# Substitutions in a minibinder against a Viridibacillus glycosyl transferase

The target is a glycosyl transferase from Viridibacillus.

Target sequence: MKIVQIVTKLDTVGGAQSHVLALTKQLCLDGHEVIIMTSQGQLIEEAMAGKSVKIIQLRHLRRDISLMDDYRAFLELRLYLQQIGPELVALHSSKAGVLGRLAAFSLKIPTVFTAHGWAFTEGVQPLKKLLYKQIEKLLAPRTTKIIAVSNYDHELAVQKRVVSKNKITTIHNGIQSNDKQPYFRNNVPKIVMVSRFEKPKRQDLLIEVLSTMKELEWSLELIGDGVELANVKELVNNKGLSHRVRFLGVRNDIETQLQDADIFVLLSNFEGLPLSILEAMRAGLPVIASDVGGIEELVVEGKTGYLVDQNVLNIRKCLVRMIEDRPLRIELGQAGRNFFEDHFLFQKMYDNTVSLYKEALKEKKVKRNVQLLDHNRA

Starting binder sequence: MDFDFDFDSDEEFADFNEDFLDDVEGYGPEEVALIFSFIEVLLSLVLPPSEVRKLARSFLRRARRRSR

Here is the predicted structure of the unmutated complex.
């Protein structure tokens, strides 16, 4: 297949970016021609070197809403799509997914849109939530197939009448398995959180919780970067925790870092299906995570970890239990590893995604043939 | 530019506007107008100006009916 992948930016590592890069790599290995369109593709050049992948940087695609730039970005997308003539356009969340669906629809090109968590989910600012809901309601009838990365996101779109049941399919995110296991040999339990330092991530809440637990022995490693990094560093200092909290920046050795850890935590205001939890499960770590979005589909309460609200005392209770009970950490971690192996392997996600791409191609051919028959009856 | 992007009927315009007005119930008129204007901008990328104006006129009529 000749496929265009559209994503707003690939300048930093994140869940959606990692998904697009892994999917593109496997599509190329299977002999598909893939072109990536993005506003910032700095990470692609290294990851995709020596593959049959073309990268097109979009000049007018910006994060901020701007009437003139958005119109120019639409025209730019449409011009490239017309010149390339792809069989399918696969689009991922954000503004590029909005403008790209409009451009592909105007050219009658089949589209598959992947929602990496809906922009109208719980926890989004009310006015933005309403706006994004209306945009998605407009685009869904003009999209060939839609992937929700979780059952939560699937049901949210159907219940809010954004997408009809026949257009949306749940395909859970997946990552490759490995043979690495946690060591569980730290005398002081090591807590790790891997995420961007930006909304909706709540490293600040984790620091607040740990500031109530100074009497217990623990260490914290925070992996990632983002606009909130400086604020979180200041909070750590103000709480007197600088000697217990390490900031490791962006890492390319996440598997090794997780192997050296004891407890994985992800606190967030909203999520789709976060890849960092899948990585923790693959590593055999017990997980404490916010009960938002699709996270309940990854973390089985009391069996693989704990689902928490944003209440400091409730999070504290779960952390204390894991800090004080090494056998529990091992038990929860092993159950999480088994659950990951049974449900969240990359090959399963990839096969289901490619099957849906082929289904989208067939659906578009059938609709075209019916239209030709209707014109002949007039 | 040759577009084959269209609403099927005046009923589709009415259905979209009624569903939109249901969703924005309880918001202020300036907020509602702002959100609807973004929808108009997106539609103008793929619809002729006459179709966008038709949607906007239908919206105003239905909004007036609800506002009393």
């Amino acid at each position: 297949m000749k496929i265009v992948q559209i994503v707003t930016k690939l300048d930093t590592v994140g869940g959606a970016q990692s998904h697009v890069l892994a999917l593109t790599k496997q599509l190329c290995l299977d002999g598909h021609e893939v072109i990536i369109m993005t506003s910032q593709g700095q990470l692609i050049e290294e990851a995709m070197a020596g593959k049959s992948v073309k990268i097109i940087q979009l000049r007018h695609l910006r994060r901020d809403i701007s009437l003139m730039d958005d119109y120019r970005a639409f025209l730019e997308l449409r011009l490239y799509l017309q010149q390339i003539g792809p069989e399918l356009v696969a689009l991922h969340s954000s503004k590029a997914g909005v403008l790209g669906r409009l451009a592909a629809f105007s050219l009658k090109i089949p589209t598959v849109f992947t929602a990496h968590g809906w922009a109208f989910t719980e926890g989004v600012q009310p006015l933005k939530k309403l706006l994004y809901k209306q945009i998605e309601k407009l685009l869904a009838p003009r999209t060939t197939k839609i992937i929700a990365v979780s059952n939560y996101d699937h049901e949210l779109a159907v219940q809010k009448r954004v997408v009809s049941k026949n257009k949306i399919t749940t395909i859970h995110n997946g990552i490759q398995s490995n043979d690495k296991q946690p060591y569980f040999r730290n005398n002081v339990p090591k807590i790790v959180m891997v995420s961007r330092f930006e909304k909706p991530k709540r490293q600040d809440l984790l620091i607040e919780v740990l500031s109530t637990m100074k009497e217990l022995e623990w260490s914290l490693e925070l992996i990632g970067d983002g606009v909130e990094l400086a604020n979180v560093k200041e909070l750590v200092n103000n709480k007197g925790l600088s000697h217990r909290v390490r900031f490791l920046g962006v890492r390319n050795d996440i598997e090794t870092q997780l192997q050296d850890a004891d407890i994985f935590v992800l606190l967030s205001n909203f999520e789709g299906l976060p890849l960092s939890i899948l990585e923790a499960m693959r590593a055999g770590l017990p997980v404490i995570a916010s009960d938002v979005g699709g996270i309940e589909e990854l973390v089985v309460e009391g069996k693989t970890g704990y689902l928490v609200d944003q209440n400091v005392l409730n999070i504290r209770k779960c952390l204390v239990r894991m800090i004080e009970d090494r056998p529990l950490r091992i038990e929860l971690g092993q159950a999480g590893r088994n659950f990951f192996e049974d449900h969240f392997l990359f090959q399963k996600m990839y096969d289901n995604t490619v099957s849906l791409y082929k289904e989208a191609l067939k659906e578009k051919k059938v609709k075209r043939n019916v239209q030709l028959l209707d014109h002949n009856r007039a | 530019m040759d577009f084959d992007f269209d609403f099927d009927s005046d009923e589709e315009f009415a259905d979209f506007n009624e569903d939109f007005l249901d969703d924005v119930e309880g918001y202020g008129p300036e907020e509602v107008a702002l959100i609807f204007s973004f929808i108009e901008v997106l539609l103008s990328l793929v619809l002729p100006p006459s179709e966008v104006r038709k949607l906007a006129r239908s919206f105003l009529r239905r909004a007036r009916r609800r506002s009393r």

Every structure and binding outcome described here comes from computational prediction rather than measurement.

## Step 1: E12Y and D23Q

Both substitutions remove a carboxylate from the binder's first helix. Glu12 forms a salt bridge with target Arg142, while Asp23 pairs with the target's Lys133 and Lys137 and hydrogen-bonds to its Gln134.

Predicted affinity falls, and the starting design remains the running best. The variant cannot be placed reliably on the target. Lost charge pairing is a plausible cause, though either substitution could be responsible.

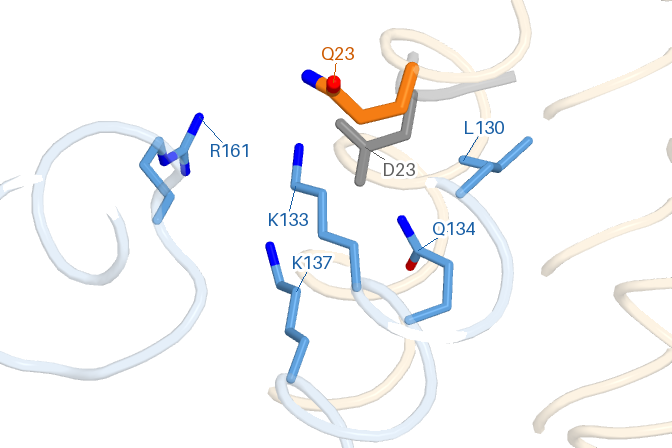
D23Q, with the old side chain in gray, the new one in orange, and target Leu130, Lys133, Gln134, Lys137 and Arg161 in blue. Here and below, any dashes link polar atoms that lie close in one sampled model; only those that persist from model to model count as bonds in the text.

## Step 2: D23E and I35M

Binder Asp23, partner of those target lysines, gains a methylene group. In the second helix, methionine replaces Ile35, which rests against target Leu127, Leu130 and Leu131.

The pair scores below the running best and is dropped. Its binding mode is uncertain. Since the charge is preserved, side-chain length at position 23 or shape at position 35 may matter.

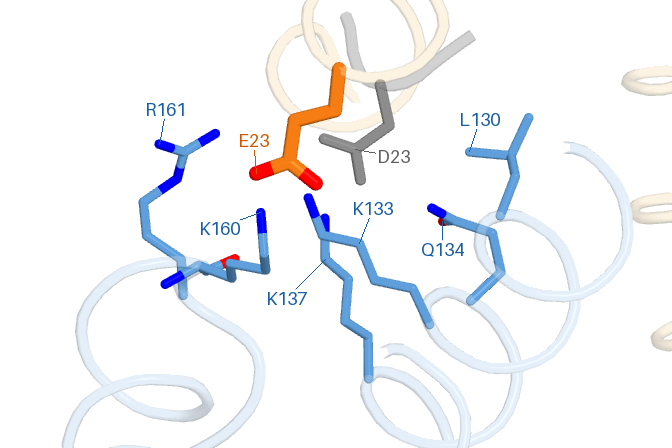
D23E, laid onto the earlier design's pose, with target Leu130, Lys133, Gln134, Lys137, Lys160 and Arg161.

## Step 3: V24W

Val24, in the binder's first helix, touches target Leu130. Tryptophan puts a large aromatic group in its place.

This substitution is predicted to impair binding and is not kept. No dependable pose emerges, so crowding of the indole against target Leu130 is only a possible explanation.

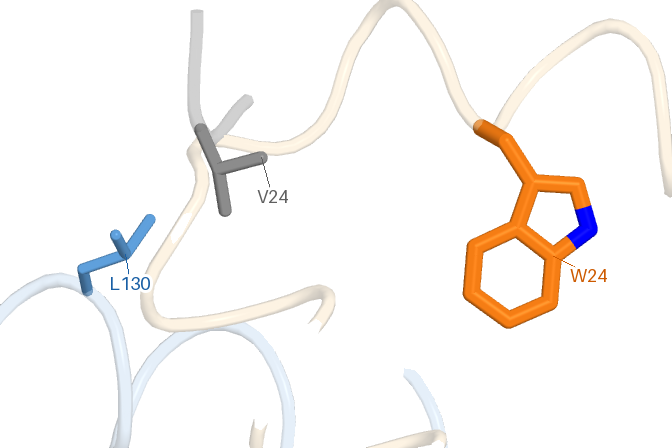
V24W, superimposed on the earlier design's pose, beside target Leu130.

## Step 4: V41F

In the binder's second helix, Val41 contacts target Leu67. Phenylalanine gives the position a longer hydrophobic reach.

Predicted affinity rises sharply, making this variant the running best. Phe41 retains the contact with target Leu67 and extends to the neighboring Asp70 and Tyr71. The ring probably covers surface that valine is too short to bury. Binder Phe38 and Leu42 also gain packing, although binder Phe5 parts from target Arg142 and binder Asp19 loses its salt bridge to target Lys137.

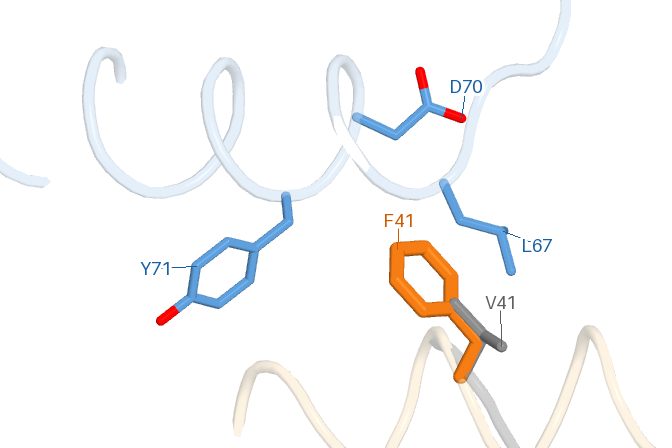
V41F with target Leu67, Asp70 and Tyr71.

## Step 5: L45R

One turn further along the binder helix, arginine replaces Leu45, which lies against target Tyr71 and Phe74.

The variant scores far below the running best and is discarded. The prediction gives it no trustworthy placement. This aromatic patch likely suits a nonpolar partner, because burying a charged group means stripping away its water.

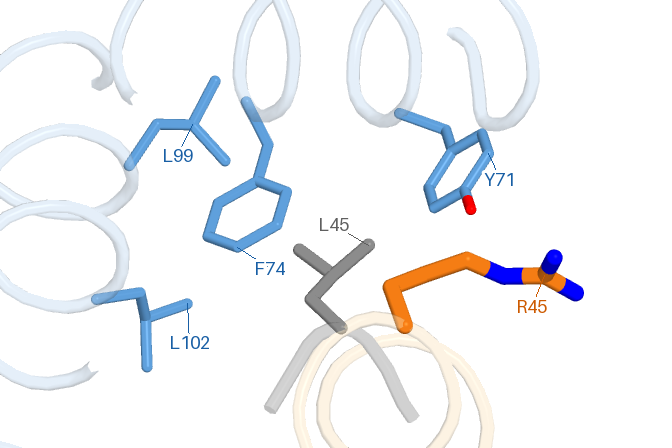
L45R with target Tyr71, Phe74, Leu99 and Leu102.

## Step 6: D2W and F3V

These substitutions lie in the binder's N-terminal loop. Asp2 grazes target Ser106 and Lys108, and Phe3 leans on the same serine.

Predicted affinity is essentially unchanged, so the running best stands. Trp2 finds no lasting partner, and Val3 only brushes target Ser106. The original contacts appear to contribute little.

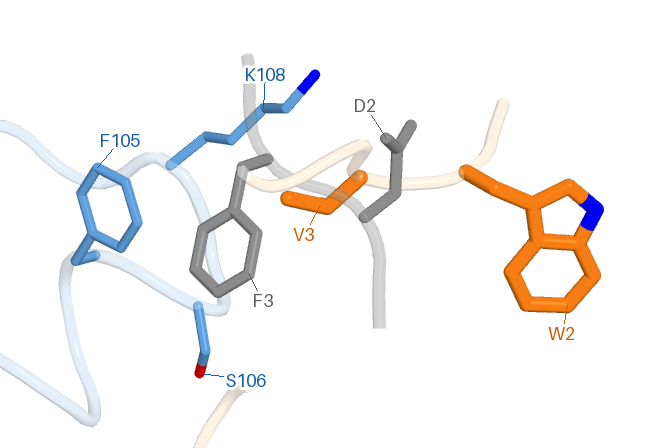
F3V and D2W with target Phe105, Ser106 and Lys108.

## Step 7: M1D

Met1, at the tip of the same binder loop, rests on target Arg78. Aspartate gives the position a negative charge.

The variant scores about level with the running best and is not carried forward. Asp1 makes no persistent target contact, despite being opposite in charge to the arginine. The chain end may be too mobile to hold a salt bridge.

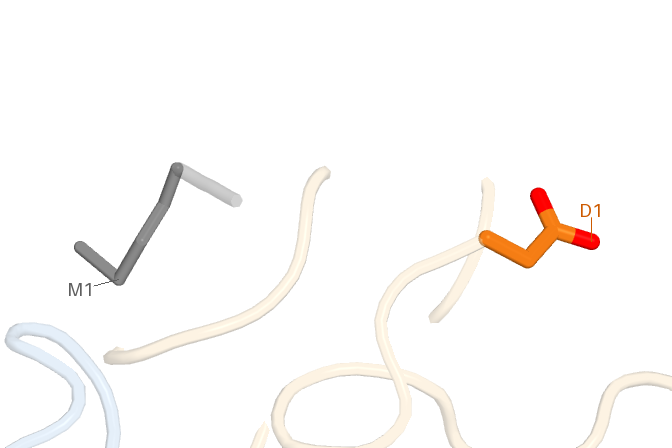
M1D, with the old binder laid onto the new pose and no target residue near enough to draw.

## Step 8: S9L

Leucine replaces Ser9, a residue of the binder's first helix that has no stable contact with the target.

The substitution is predicted to improve binding and joins V41F in the running best. Leu9 only skims target Arg142, which hardly explains the gain. The effect may be indirect: binder Asp6 now pairs with target Lys367, binder Phe7 meets target Pro141, and binder Phe16 trades target Leu138 for Lys137. Leucine also favors a helix more than serine does, which could steady this segment.

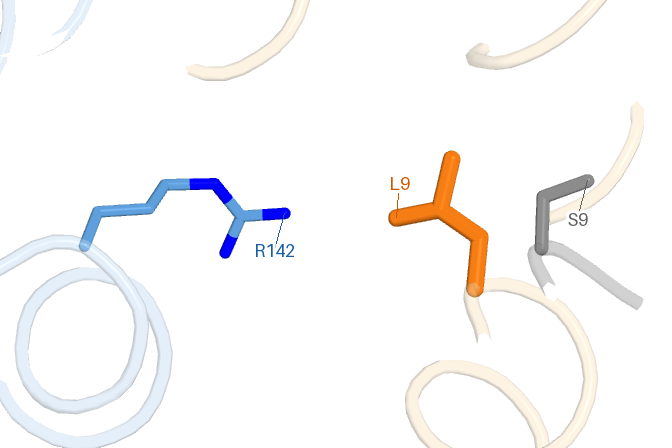
S9L beside target Arg142.

## Step 9: F7E and V46Q

Polar residues replace Phe7, in the binder's first helix, and Val46, in its second. Phe7 contacts target Pro141 and Arg142, while Val46 sits among target Phe74, Leu102 and Phe105.

Predicted affinity falls steeply, and neither substitution is retained. The modelled complex has no reliable arrangement. An amide is probably ill suited to the nonpolar surroundings of position 46, but losing the ring at position 7 may also contribute.

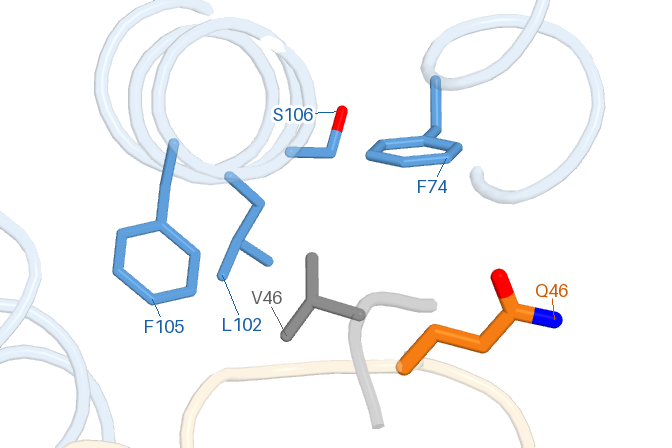
V46Q, laid onto the earlier design's pose, with target Phe74, Leu102, Phe105 and Ser106.

## Step 10: F16D

Phe16, in the binder's first helix, lies against target Lys137. Aspartate exchanges its ring for a short acidic group.

This change is predicted to impair binding severely, leaving the running best as it is. Asp16 does form a salt bridge with target Arg142, but binder Asp6 and Asp19 lose theirs to target Lys367 and Lys137, respectively. The new ion pair apparently cannot make up for the lost ring and the rearranged contacts, even on this basic surface.

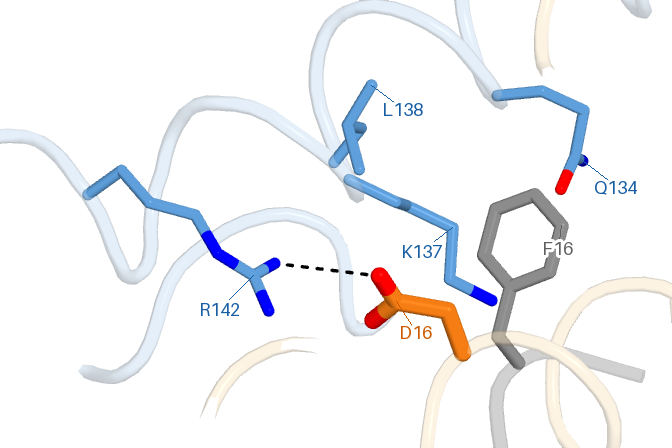
F16D with target Gln134, Lys137, Leu138 and Arg142.

## Step 11: L45E

Glutamate now replaces Leu45, the residue of the binder's second helix that covers target Tyr71 and Phe74.

Predicted affinity falls by a wide margin, and leucine stays. No well-defined binding mode is found. With both signs of charge faring poorly here, loss of nonpolar packing is a likelier cause than repulsion from any particular target residue.

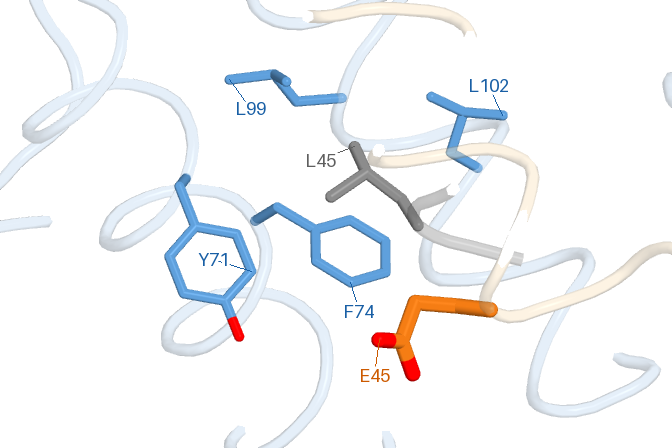
L45E with target Tyr71, Phe74, Leu99 and Leu102.

## Step 12: L43G and V46L

In the binder's second helix, Leu43 gives up the side chain that touches target Leu138. Val46, against target Phe74, Leu102 and Phe105, grows by one carbon.

The pair scores far below the running best and is set aside. The binder shifts on the target: Gly43 has no steady partner, and Leu46 lies on target Phe105 and Ser106. Glycine may leave a gap and loosen the helix, or leucine may fit poorly into valine's space. Their effects cannot be separated here.

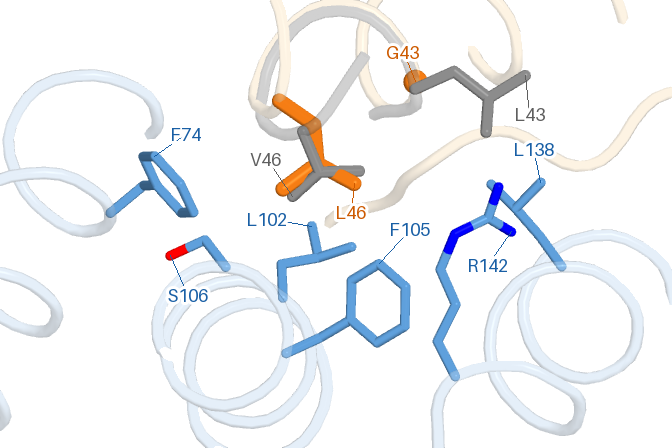
V46L and L43G with target Phe74, Leu102, Phe105, Ser106, Leu138 and Arg142.

## Step 13: D19R and I39L

In the binder's first helix, the charge is reversed at Asp19, which pairs with target Lys137 and Arg161. In the second, Ile39, against target Gln134, Ile135 and Leu138, becomes its isomer.

Together the substitutions are predicted to improve binding, and both enter the running best. Arg19 lies against target Lys137 and Arg161 despite their like charges, and hydrogen-bonds to the latter's backbone. Binder Asp15 takes up a salt bridge with target Arg161, and binder Phe16 regains target Leu138. Leu39 keeps the partners that isoleucine had. The new interactions may offset the repulsion, or leucine may fit more comfortably, but neither substitution can be credited alone.

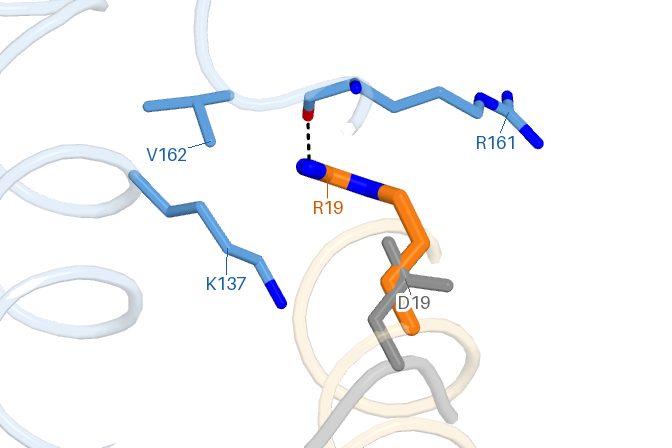
D19R with target Lys137, Arg161 and Val162.

## Step 14: D4Q and L42V

Asp4, in the binder's N-terminal loop, pairs with target Lys108 and makes a backbone hydrogen bond with target Gln371. Leu42, in the second helix, reaches target Val98, Leu102 and Ile135.

With both replaced, predicted affinity falls, and the running best is retained. Gln4 only grazes target Gln371 and Asp374, while the shorter Val42 touches just target Leu102. The missing salt bridge, the reduced packing or both could account for the decline.

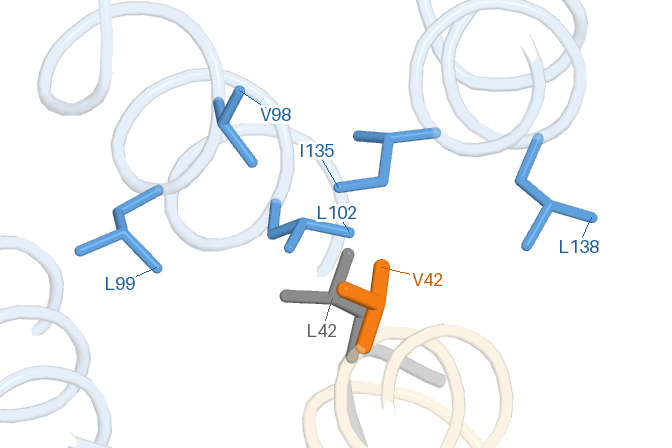
L42V with target Val98, Leu99, Leu102, Ile135 and Leu138.

## The resulting design

The best design overall is that of step 13, carrying S9L, D19R, I39L and V41F. It scores far above the start, and its interface is predicted with confidence.

Final binder sequence: MDFDFDFDLDEEFADFNERFLDDVEGYGPEEVALIFSFLEFLLSLVLPPSEVRKLARSFLRRARRRSR

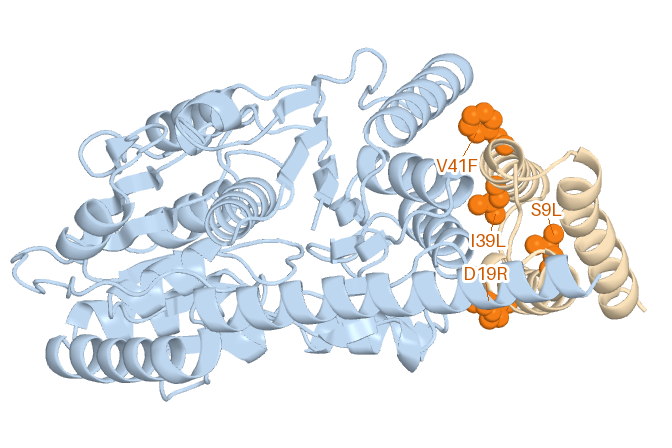
The whole final complex, with the target in pale blue, the binder in pale orange and the side chains that differ from the start as orange spheres.

## What the target wants from a binder

The predictions favor a continuous nonpolar face on the binder's second helix, formed by Ile35, Phe38, Leu39, Phe41, Leu42, Leu43, Leu45 and Val46. The clearest evidence supports phenylalanine at position 41, reaching target Leu67, Asp70 and Tyr71, and leucine at position 45, against target Tyr71 and Phe74. Support for keeping binder Ile35, Leu42, Leu43 and Val46 is less direct, since each is changed only in combination.

On the binder's first helix, the predictions favor a mixture of packing and charge pairing. Phe16 covers target Lys137 and Leu138, while binder Glu12, Asp15 and Asp23 meet the target's lysines and arginines. Leucine is preferred to serine at position 9, and arginine is accommodated at position 19, at least alongside Leu39. The first three binder residues appear tolerant of change.

The predictions disfavor charge at binder position 45, tryptophan at position 24 and aspartate at position 16, where a new salt bridge comes at the expense of aromatic packing.